User: How does a binder grip a surface where oily aromatic rings and prolines lie among charged side chains? That is the problem at this site on a beta-propeller domain-containing protein from Streptosporangium fragile. The binder is a nanobody, and both chains are numbered sequentially, without an antibody scheme.

Target, possibly one domain of the protein: DPHAFLYWAKTGTAVLPLTTRSDTEHAGGALVLKIDDFTITKTGTIAHPEFTFKQPRNTYSGPSSIVPDIRRSIVIGDSLWTVSDFGLKVSDMNTLADQAWIPFPETP

Starting nanobody: DVQLVESGGGLVQAGGSLGLSCAASGTDLSYDAVGWYRQAPGKQREMVATSLPRRITYYADSAKGRFTISRDNAKNTVYLQMNSLKPEDTAVYYCNYQKPKMSGGTDDYWGQGTQVTVSS

Here is the predicted structure of the unmutated complex.
């Protein structure tokens, strides 16, 4: 989703959505980069909480775990806010330390 | 102190139906994953159905078309309607609640289970 890409010029922060899929997992997330005049460095990755489906062999043909895809990213203050279908995660923009997880409620 | 209490298990003939309930206290189920698992003697616990927020559901292959998971957020309760039951559905059925942690990963909470026995 191109809307999930973020470049924050003030700090040179780029956030790129990533998805890894295999027979047993769907792993969404975001790669966070720092871009200055002459270098690109990896700050880290951000992932939303994982859902797991514990299952023995031959009982379920879908993935055994799902980490949701990141749909949007925005900067608010010194924090990076990432959005999935299930909630908002707030991370320190420089260290990526977790600050909050704010789930979306079930709609009526 | 999250607690999950299952009810609705029992003995039923093959082809019959049974509805299970899982009432939660000490948490609000509407934000997180909740589901039903089962364990037959000598087997590993396996997922039967999982409900995520926003009405997203997953079913084991053996349950598709026969079982329906649903929620009642006002009652903080999750349900499993089981139709067309077969002897191989005999198991202890457990309610599962997955609470995300800020540090990453999830905490799992389980009920004590309710026995479902399907006679041939």
């Amino acid at each position: 989703d191109p809307h999930a890409f973020l470049y924050w010029a003030k700090t040179g922060t780029a956030v790129l959505p990533l998805t890894t899929r295999s027979d047993t997992e769907h792993a969404g997330g975001a790669l966070v980069l720092k871009i200055d005049d002459f270098t690109i460095t990896k700050t880290g990755t951000i992932a939303h909480p994982e859902f797991t489906f514990k299952q023995p062999r031959n009982t379920y043909s879908g993935p055994s775990s799902i980490v949701p895809d990141i749909r949007r990213s925005i900067v608010i203050g010194d924090s990076l806010w990432t959005v999935s279908d299930f909630g908002l995660k707030v991370s320190d923009m420089n260290t990526l330390a977790d600050q909050a997880w704010i789930p979306f409620p079930e709609t009526p | 102190d999250v607690q999950l209490v299952e009810s609705g298990g029992g003995l039923v003939q093959a082809g019959g139906s049974l509805g299970l309930s899982c009432a939660a206290s000490g948490t609000d189920l509407s934000y997180d994953a909740v589901g039903w698992y089962r364990q037959a003697p000598g087997k590993q616990r396996e997922m039967v159905a999982t409900s995520l927020p926003r009405r997203i559901t997953y079913y084991a292959d053996s349950a598709k078309g026969r079982f329906t998971i649903s929620r009642d957020n006002a009652k903080n309760t999750v349900y499993l309607q089981m139709n067309s039951l077969k002897p191989e559905d005999t198991a202890v059925y457990y309610c599962n609640y997955q609470k995300p942690k800020m540090s990453g990963g999830t905490d799992d909470y389980w009920g004590q289970g309710t026995q479902v026995t399907v006679s041939s």

Model: In general, it has to cover the nonpolar groups closely while leaving charges either wet or paired. Every structure and binding effect discussed here comes from computation, not from experiment.

User: Does the T50L, P53M, Y58V mutant have increased, decreased or unchanged binding?

Model: Decreased, in the prediction, so the starting design stays. In its CDR2, T50 rests on target F53, P53 on target F86, and Y58 on target F53 and I66. The mutant has no reliable pose, and the blame cannot be divided among the swaps.

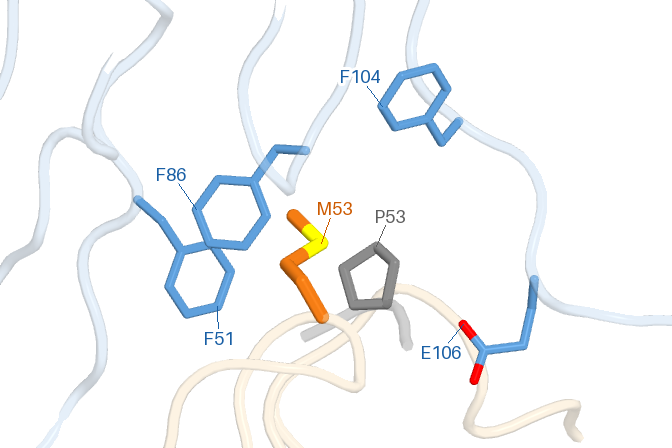
P53M near target F51, F86, F104 and E106, with the old side chain gray, the new one orange and target residues blue. The close-ups each come from a single predicted structure, whose polar contacts are dashed; a bond that most other predictions lack is treated as absent in the text.

User: Is S30N affinity-enhancing, affinity-reducing or neutral?

Model: Neutral, as modelled, and it is not kept. In CDR1, S30 makes a backbone-to-backbone hydrogen bond with target E106. Asparagine leans against that glutamate instead, while binder N73 loses contact with it.

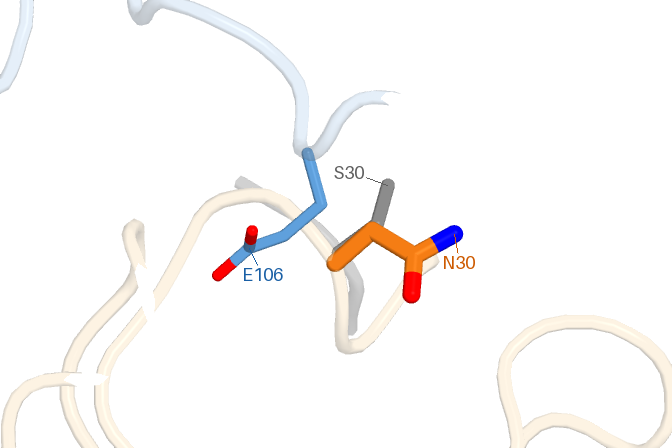
S30N beside target E106.

User: Should R55K with Y59L be considered a downgrade?

Model: No, the prediction is essentially a lateral move, and neither CDR2 swap is kept. Lysine preserves the backbone hydrogen bond to target E106, and leucine, like tyrosine, only grazes target Y60. Binder D61 loses its backbone bond to target T59 without evident net cost.

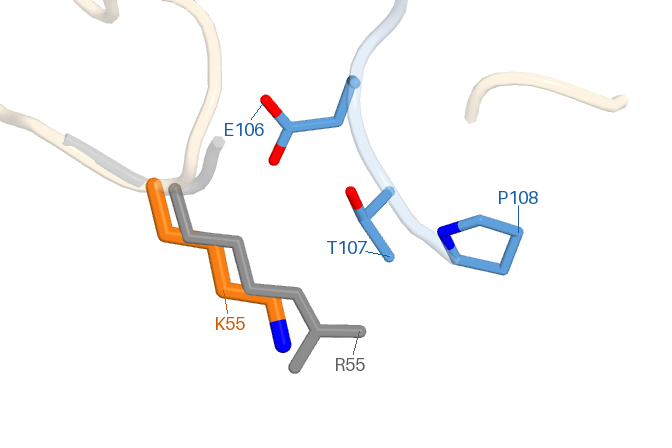
R55K with target E106, T107 and P108.

User: Would Y58M alone bind more weakly or more strongly?

Model: More weakly, the prediction says, so tyrosine stays. Its ring lies against target F53 and I66, and a flexible methionine probably replaces that broad surface poorly. The mutant cannot be placed confidently enough to check.

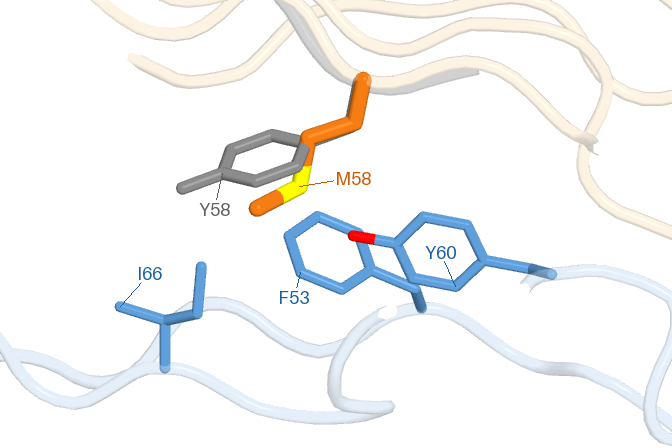
Y58M with target F53, Y60 and I66.

User: Classify the effect of P53I, I56V and P100N on binding.

Model: Predicted binding decreases, and the starting design stands. Binder P53 and I56 both touch target F86, while P100 in CDR3 meets target P49. Reshaping these nonpolar contacts may spoil the fit, but no dependable pose shows how.

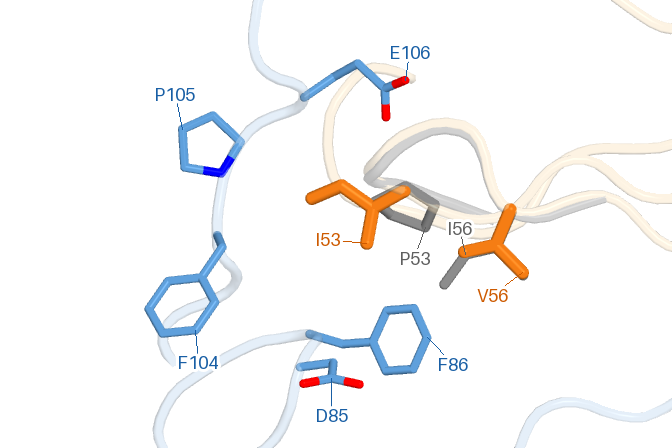
P53I and I56V laid onto the earlier design's pose, near target D85, F86 and F104.

User: Is L52I with M102I enhancing, reducing or neutral?

Model: Strongly affinity-enhancing, as computed, and it becomes the best design so far. In CDR2, I52 keeps leucine's contacts with target F51 and F86. In CDR3, I102 still touches target D98 and A100, exchanges target Q99 for W101, and adds a backbone hydrogen bond to target K89. Binder R54 also reaches target F86. The stiffer, branched isoleucine may seat CDR3 better than methionine does, although the two swaps share the credit.

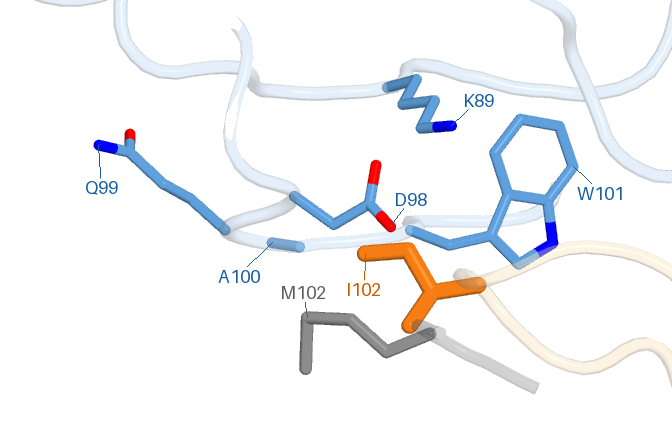
M102I among target K89, D98, Q99, A100 and W101.

User: Is adding Y31I a downgrade from that design?

Model: No, a predicted upgrade, and it is carried forward. This CDR1 residue keeps target P103 and P105 but gives up target F104. Meanwhile binder S30 gains contact with target P105, binder N73 hydrogen-bonds to target E106, and binder P100 reaches target E50. The smaller side chain may let its surroundings settle closer.

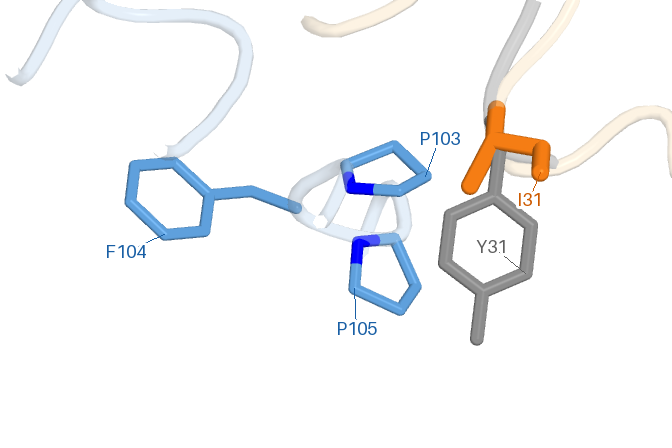
Y31I beside target P103, F104 and P105.

User: Would S30Q, P100A and D108E together bind more weakly or more strongly?

Model: More weakly, by prediction, so the mutant is dropped. Binder Q30 loses serine's backbone bond to target E106, and binder A100 only skims the target P49 to F51 stretch that proline covers. In CDR3, E108 keeps the salt bridge to target K54 and adds packing against it. Elsewhere, binder Q98 loses its hydrogen bonding to target T52, and binder I31 leaves target P105. The losses seem to outweigh the gains.

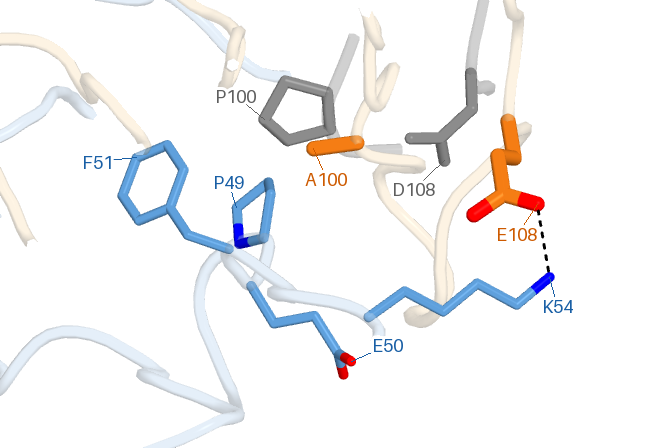
P100A and D108E with target P49, E50, F51 and K54.

User: Do I31Y, P100A and D108E increase binding, decrease it or leave it unchanged?

Model: They increase predicted binding, giving a new best design so far. The restored Y31 touches target P103, binder A100 sits on target P49, and E108 again lies along target K54 and pairs with its charge. Binder G105 and T106 now engage target E50, although binder S30 loses its contacts. Since P100A and D108E also occur in the preceding mutant, their value seems to depend on positions 30 and 31, or to be masked there by S30Q.

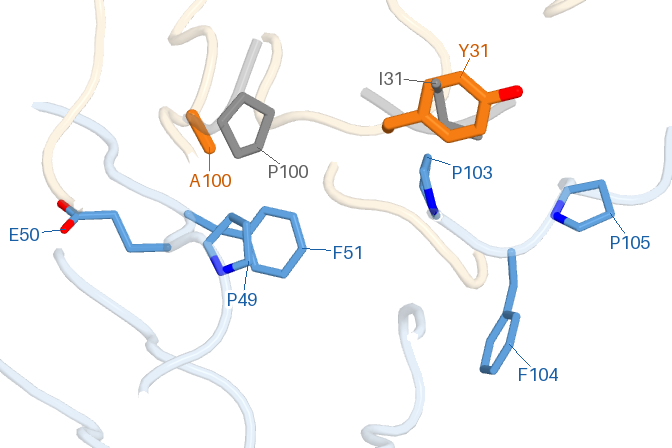
I31Y and P100A with target P49 to F51 and P103 to P105.

User: How would you classify the affinity of the A33V, I102M, T106N mutant?

Model: Sharply reduced, as modelled, so nothing is kept. Binder A33 lies against target F51 and F53, where valine may lack room. The other swaps alter the residues meeting target W101 and E50. Without a trustworthy pose, the cause stays open.

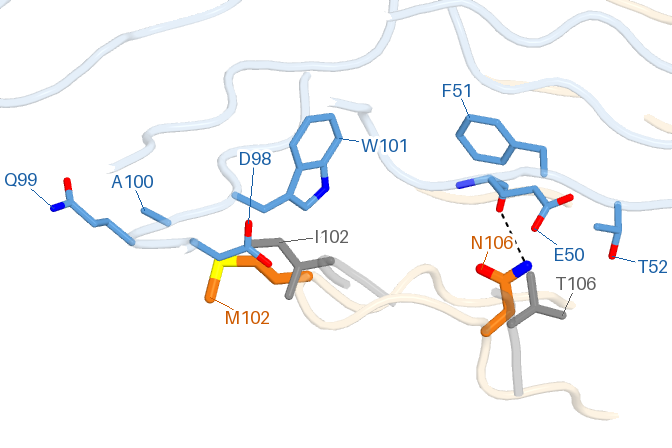
I102M and T106N with target E50 to T52 and D98 to W101.

User: Should P53F with Y58L count as a downgrade?

Model: Yes, a large predicted downgrade, and it is set aside. In the best design so far, P53 fits against target F51 and F86, and Y58 spans target F53, Y60, P63 and I66. Phenylalanine may crowd the first spot and leucine underfill the second, though the mutant's placement is uncertain.

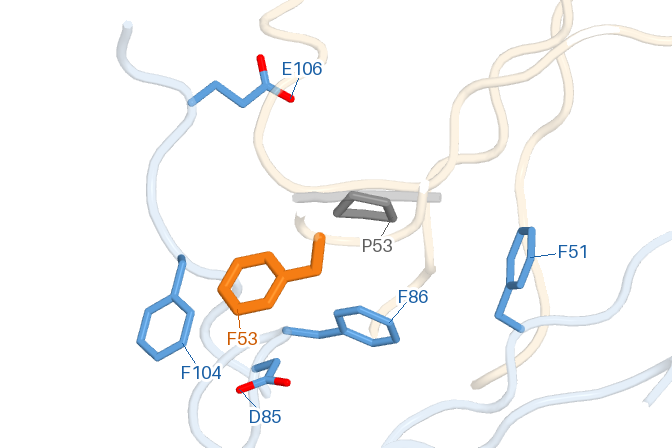
P53F near target F51, D85, F86, F104 and E106.

User: Would Y31L, I52M and P53H make binding weaker or stronger?

Model: Much weaker is the expectation, and none is adopted. Binder Y31 covers target P103, while binder I52 and P53 between them cover target F51, F53 and F86. A polar histidine may suit those rings badly, but it comes with other swaps and no credible pose.

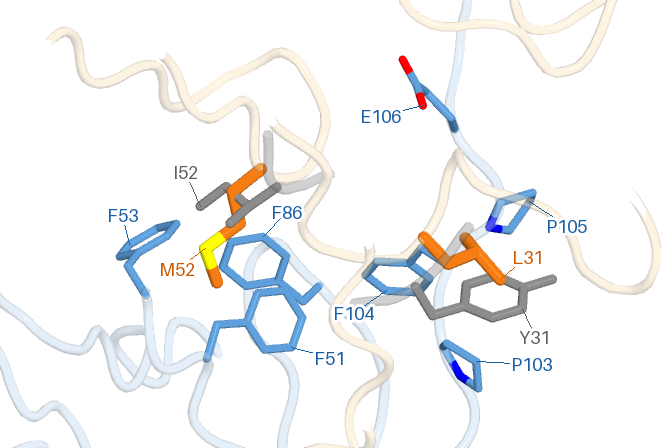
I52M and Y31L with target F51, F53, F86 and P103 to E106.

User: Classify the effect of R54V, I56L and G104Y.

Model: Computed binding is greatly decreased, so the design is unchanged. Binder R54 forms a salt bridge with target D85 and, like binder I56, presses on target F86. G104 in CDR3 hardly reaches target E50. Valine cannot supply the charge pair, a plausible cost, though the new contacts are unresolved.

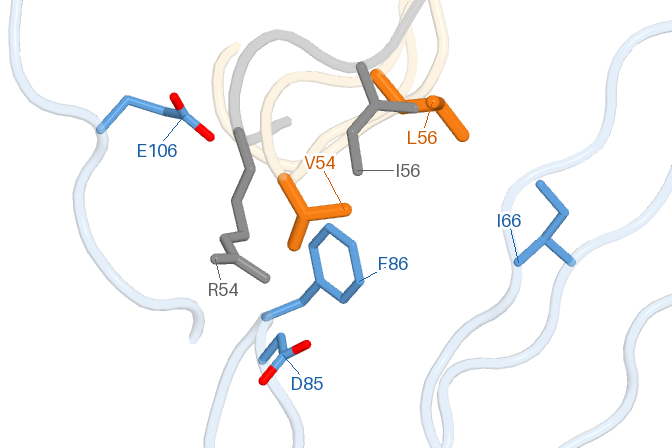
R54V and I56L laid onto the earlier design's pose, with target I66, D85, F86 and E106.

User: Is the D32K, S103R, G105K mutant enhancing, reducing or neutral?

Model: Strongly affinity-reducing in the prediction, and it is discarded. Binder D32 and S103 only brush target F51 and D98, respectively, while binder G105 makes a backbone hydrogen bond to target E50. No firm pose emerges. Losing glycine's flexibility or adding so much positive charge could be responsible.

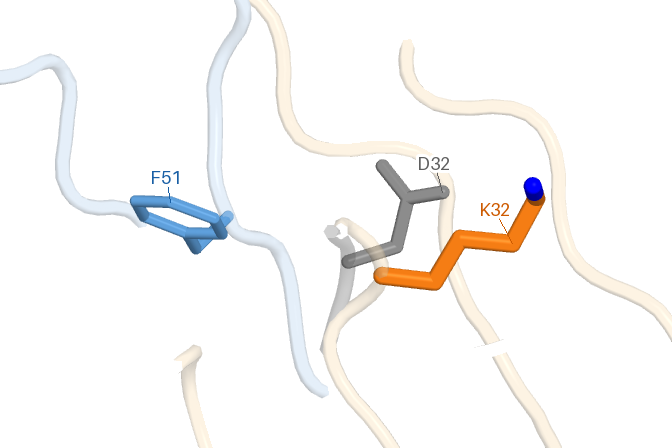
D32K laid onto the earlier design's pose, beside target F51.

User: Is K101R a downgrade?

Model: No, it is predicted to be about level, and lysine stays. Either side chain at this CDR3 position scarcely meets target P49, and the charge is conserved.

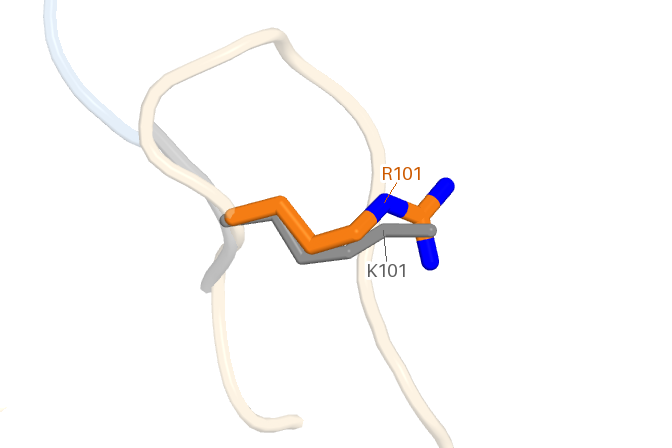
K101R, with no target residue close enough to be drawn.

User: Would R55Y bind more weakly or more strongly?

Model: Far more weakly, as modelled, so arginine stays. R55 sits at the fringe, near target E106 and P108, whereas tyrosine lies on target I66, D85 and F86. CDR1 gains contacts too, but binder P53 loses target F51 and F86, and binder R54 stops packing against target D85. The new ring apparently displaces more valuable neighbours.

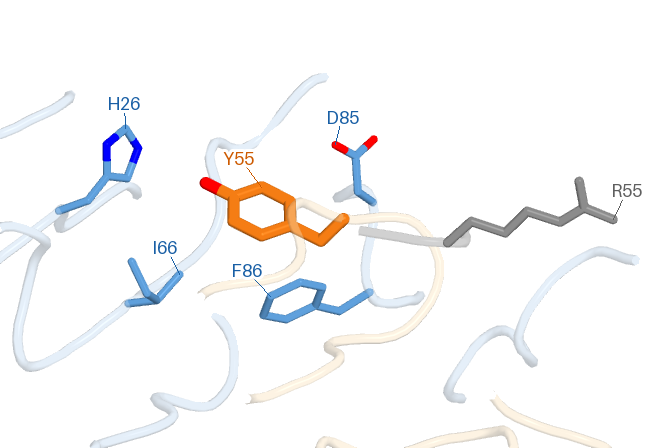
R55Y, with the old binder laid onto the new pose, near target H26, I66, D85 and F86.

User: With D32R and R54Y, is binding increased, decreased or unchanged?

Model: Greatly decreased, by prediction, and neither swap is kept. Tyrosine removes the charge that pairs with target D85, while D32R reverses a charge at the edge of target F51. Either could matter, and the mutant has no convincing placement.

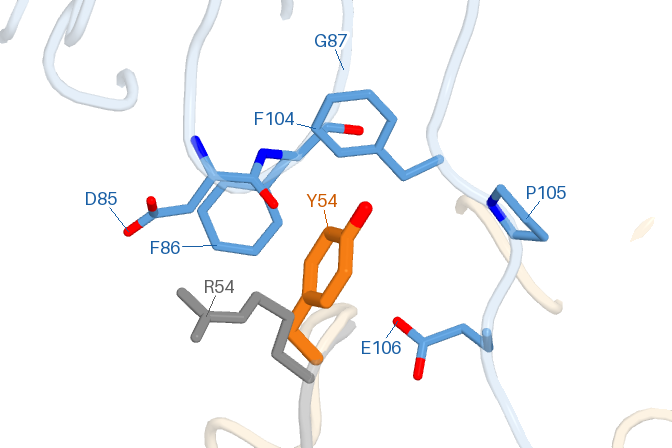
R54Y laid onto the earlier design's pose, with target D85 to G87 and F104 to E106.

User: Classify D32Y, A100Y and S103R together as enhancing, reducing or neutral.

Model: Strongly affinity-reducing, as computed, so the mutant is dropped. Each new side chain finds a partner: Y32 meets target P103, Y100 adds target W101 to P49, and R103 hydrogen-bonds to the backbone of target D98. Yet binder I102 loses its bond to target K89, binder Y58 leaves target Y60, and binder Q98 leaves target T52. The added bulk may shift the nanobody out of a better fit.

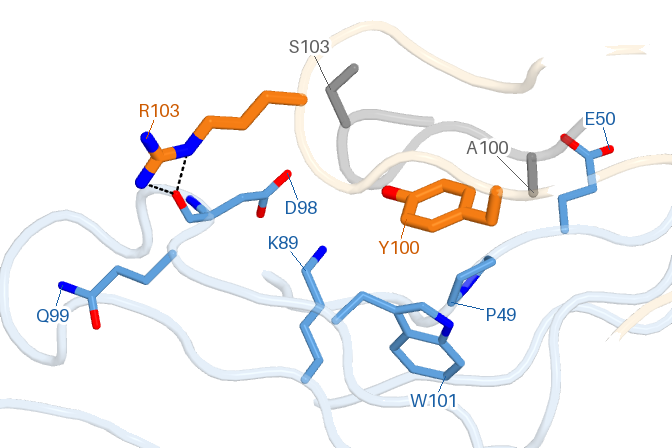
A100Y and S103R with target P49, E50, K89, D98, Q99 and W101.

User: Which design is best overall?

Model: The one carrying L52I, P100A, M102I and D108E, with tyrosine back at position 31. It is predicted to bind far better than the start, and its modelled interface is confident.

Its sequence: DVQLVESGGGLVQAGGSLGLSCAASGTDLSYDAVGWYRQAPGKQREMVATSIPRRITYYADSAKGRFTISRDNAKNTVYLQMNSLKPEDTAVYYCNYQKAKISGGTDEYWGQGTQVTVSS

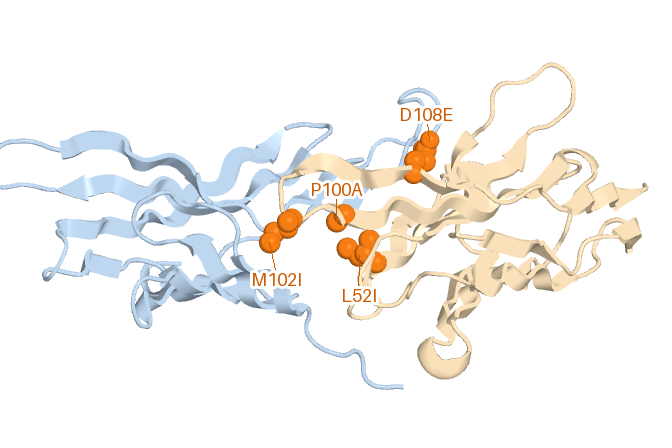
The whole final complex, with the target pale blue, the binder pale orange and the side chains that differ from the start as orange spheres.

User: What does this target want from a binder?

Model: The predictions favor compact side chains over target F51, F53 and F86, supplied by binder A33, T50, I52, P53 and I56. Beside them they favor tyrosine at 58, supported by a single swap, and arginine at 54 facing target D85, supported only by combined swaps. Framework Y37 and M47 hold target K54 and Y60. In CDR3, the favored combination is isoleucine at 102 against target K89 and W101, a small residue at 100, G105 and T106 along target E50, and glutamate at 108 paired with target K54. Binder position 31 takes tyrosine or isoleucine against target P103, depending on context.

The predictions disfavor tyrosine at binder position 55, and every mutant replacing binder P53 or D32 fares worse, though always alongside other swaps. They also argue against adding bulk at the rim when the new contacts come at the expense of established ones.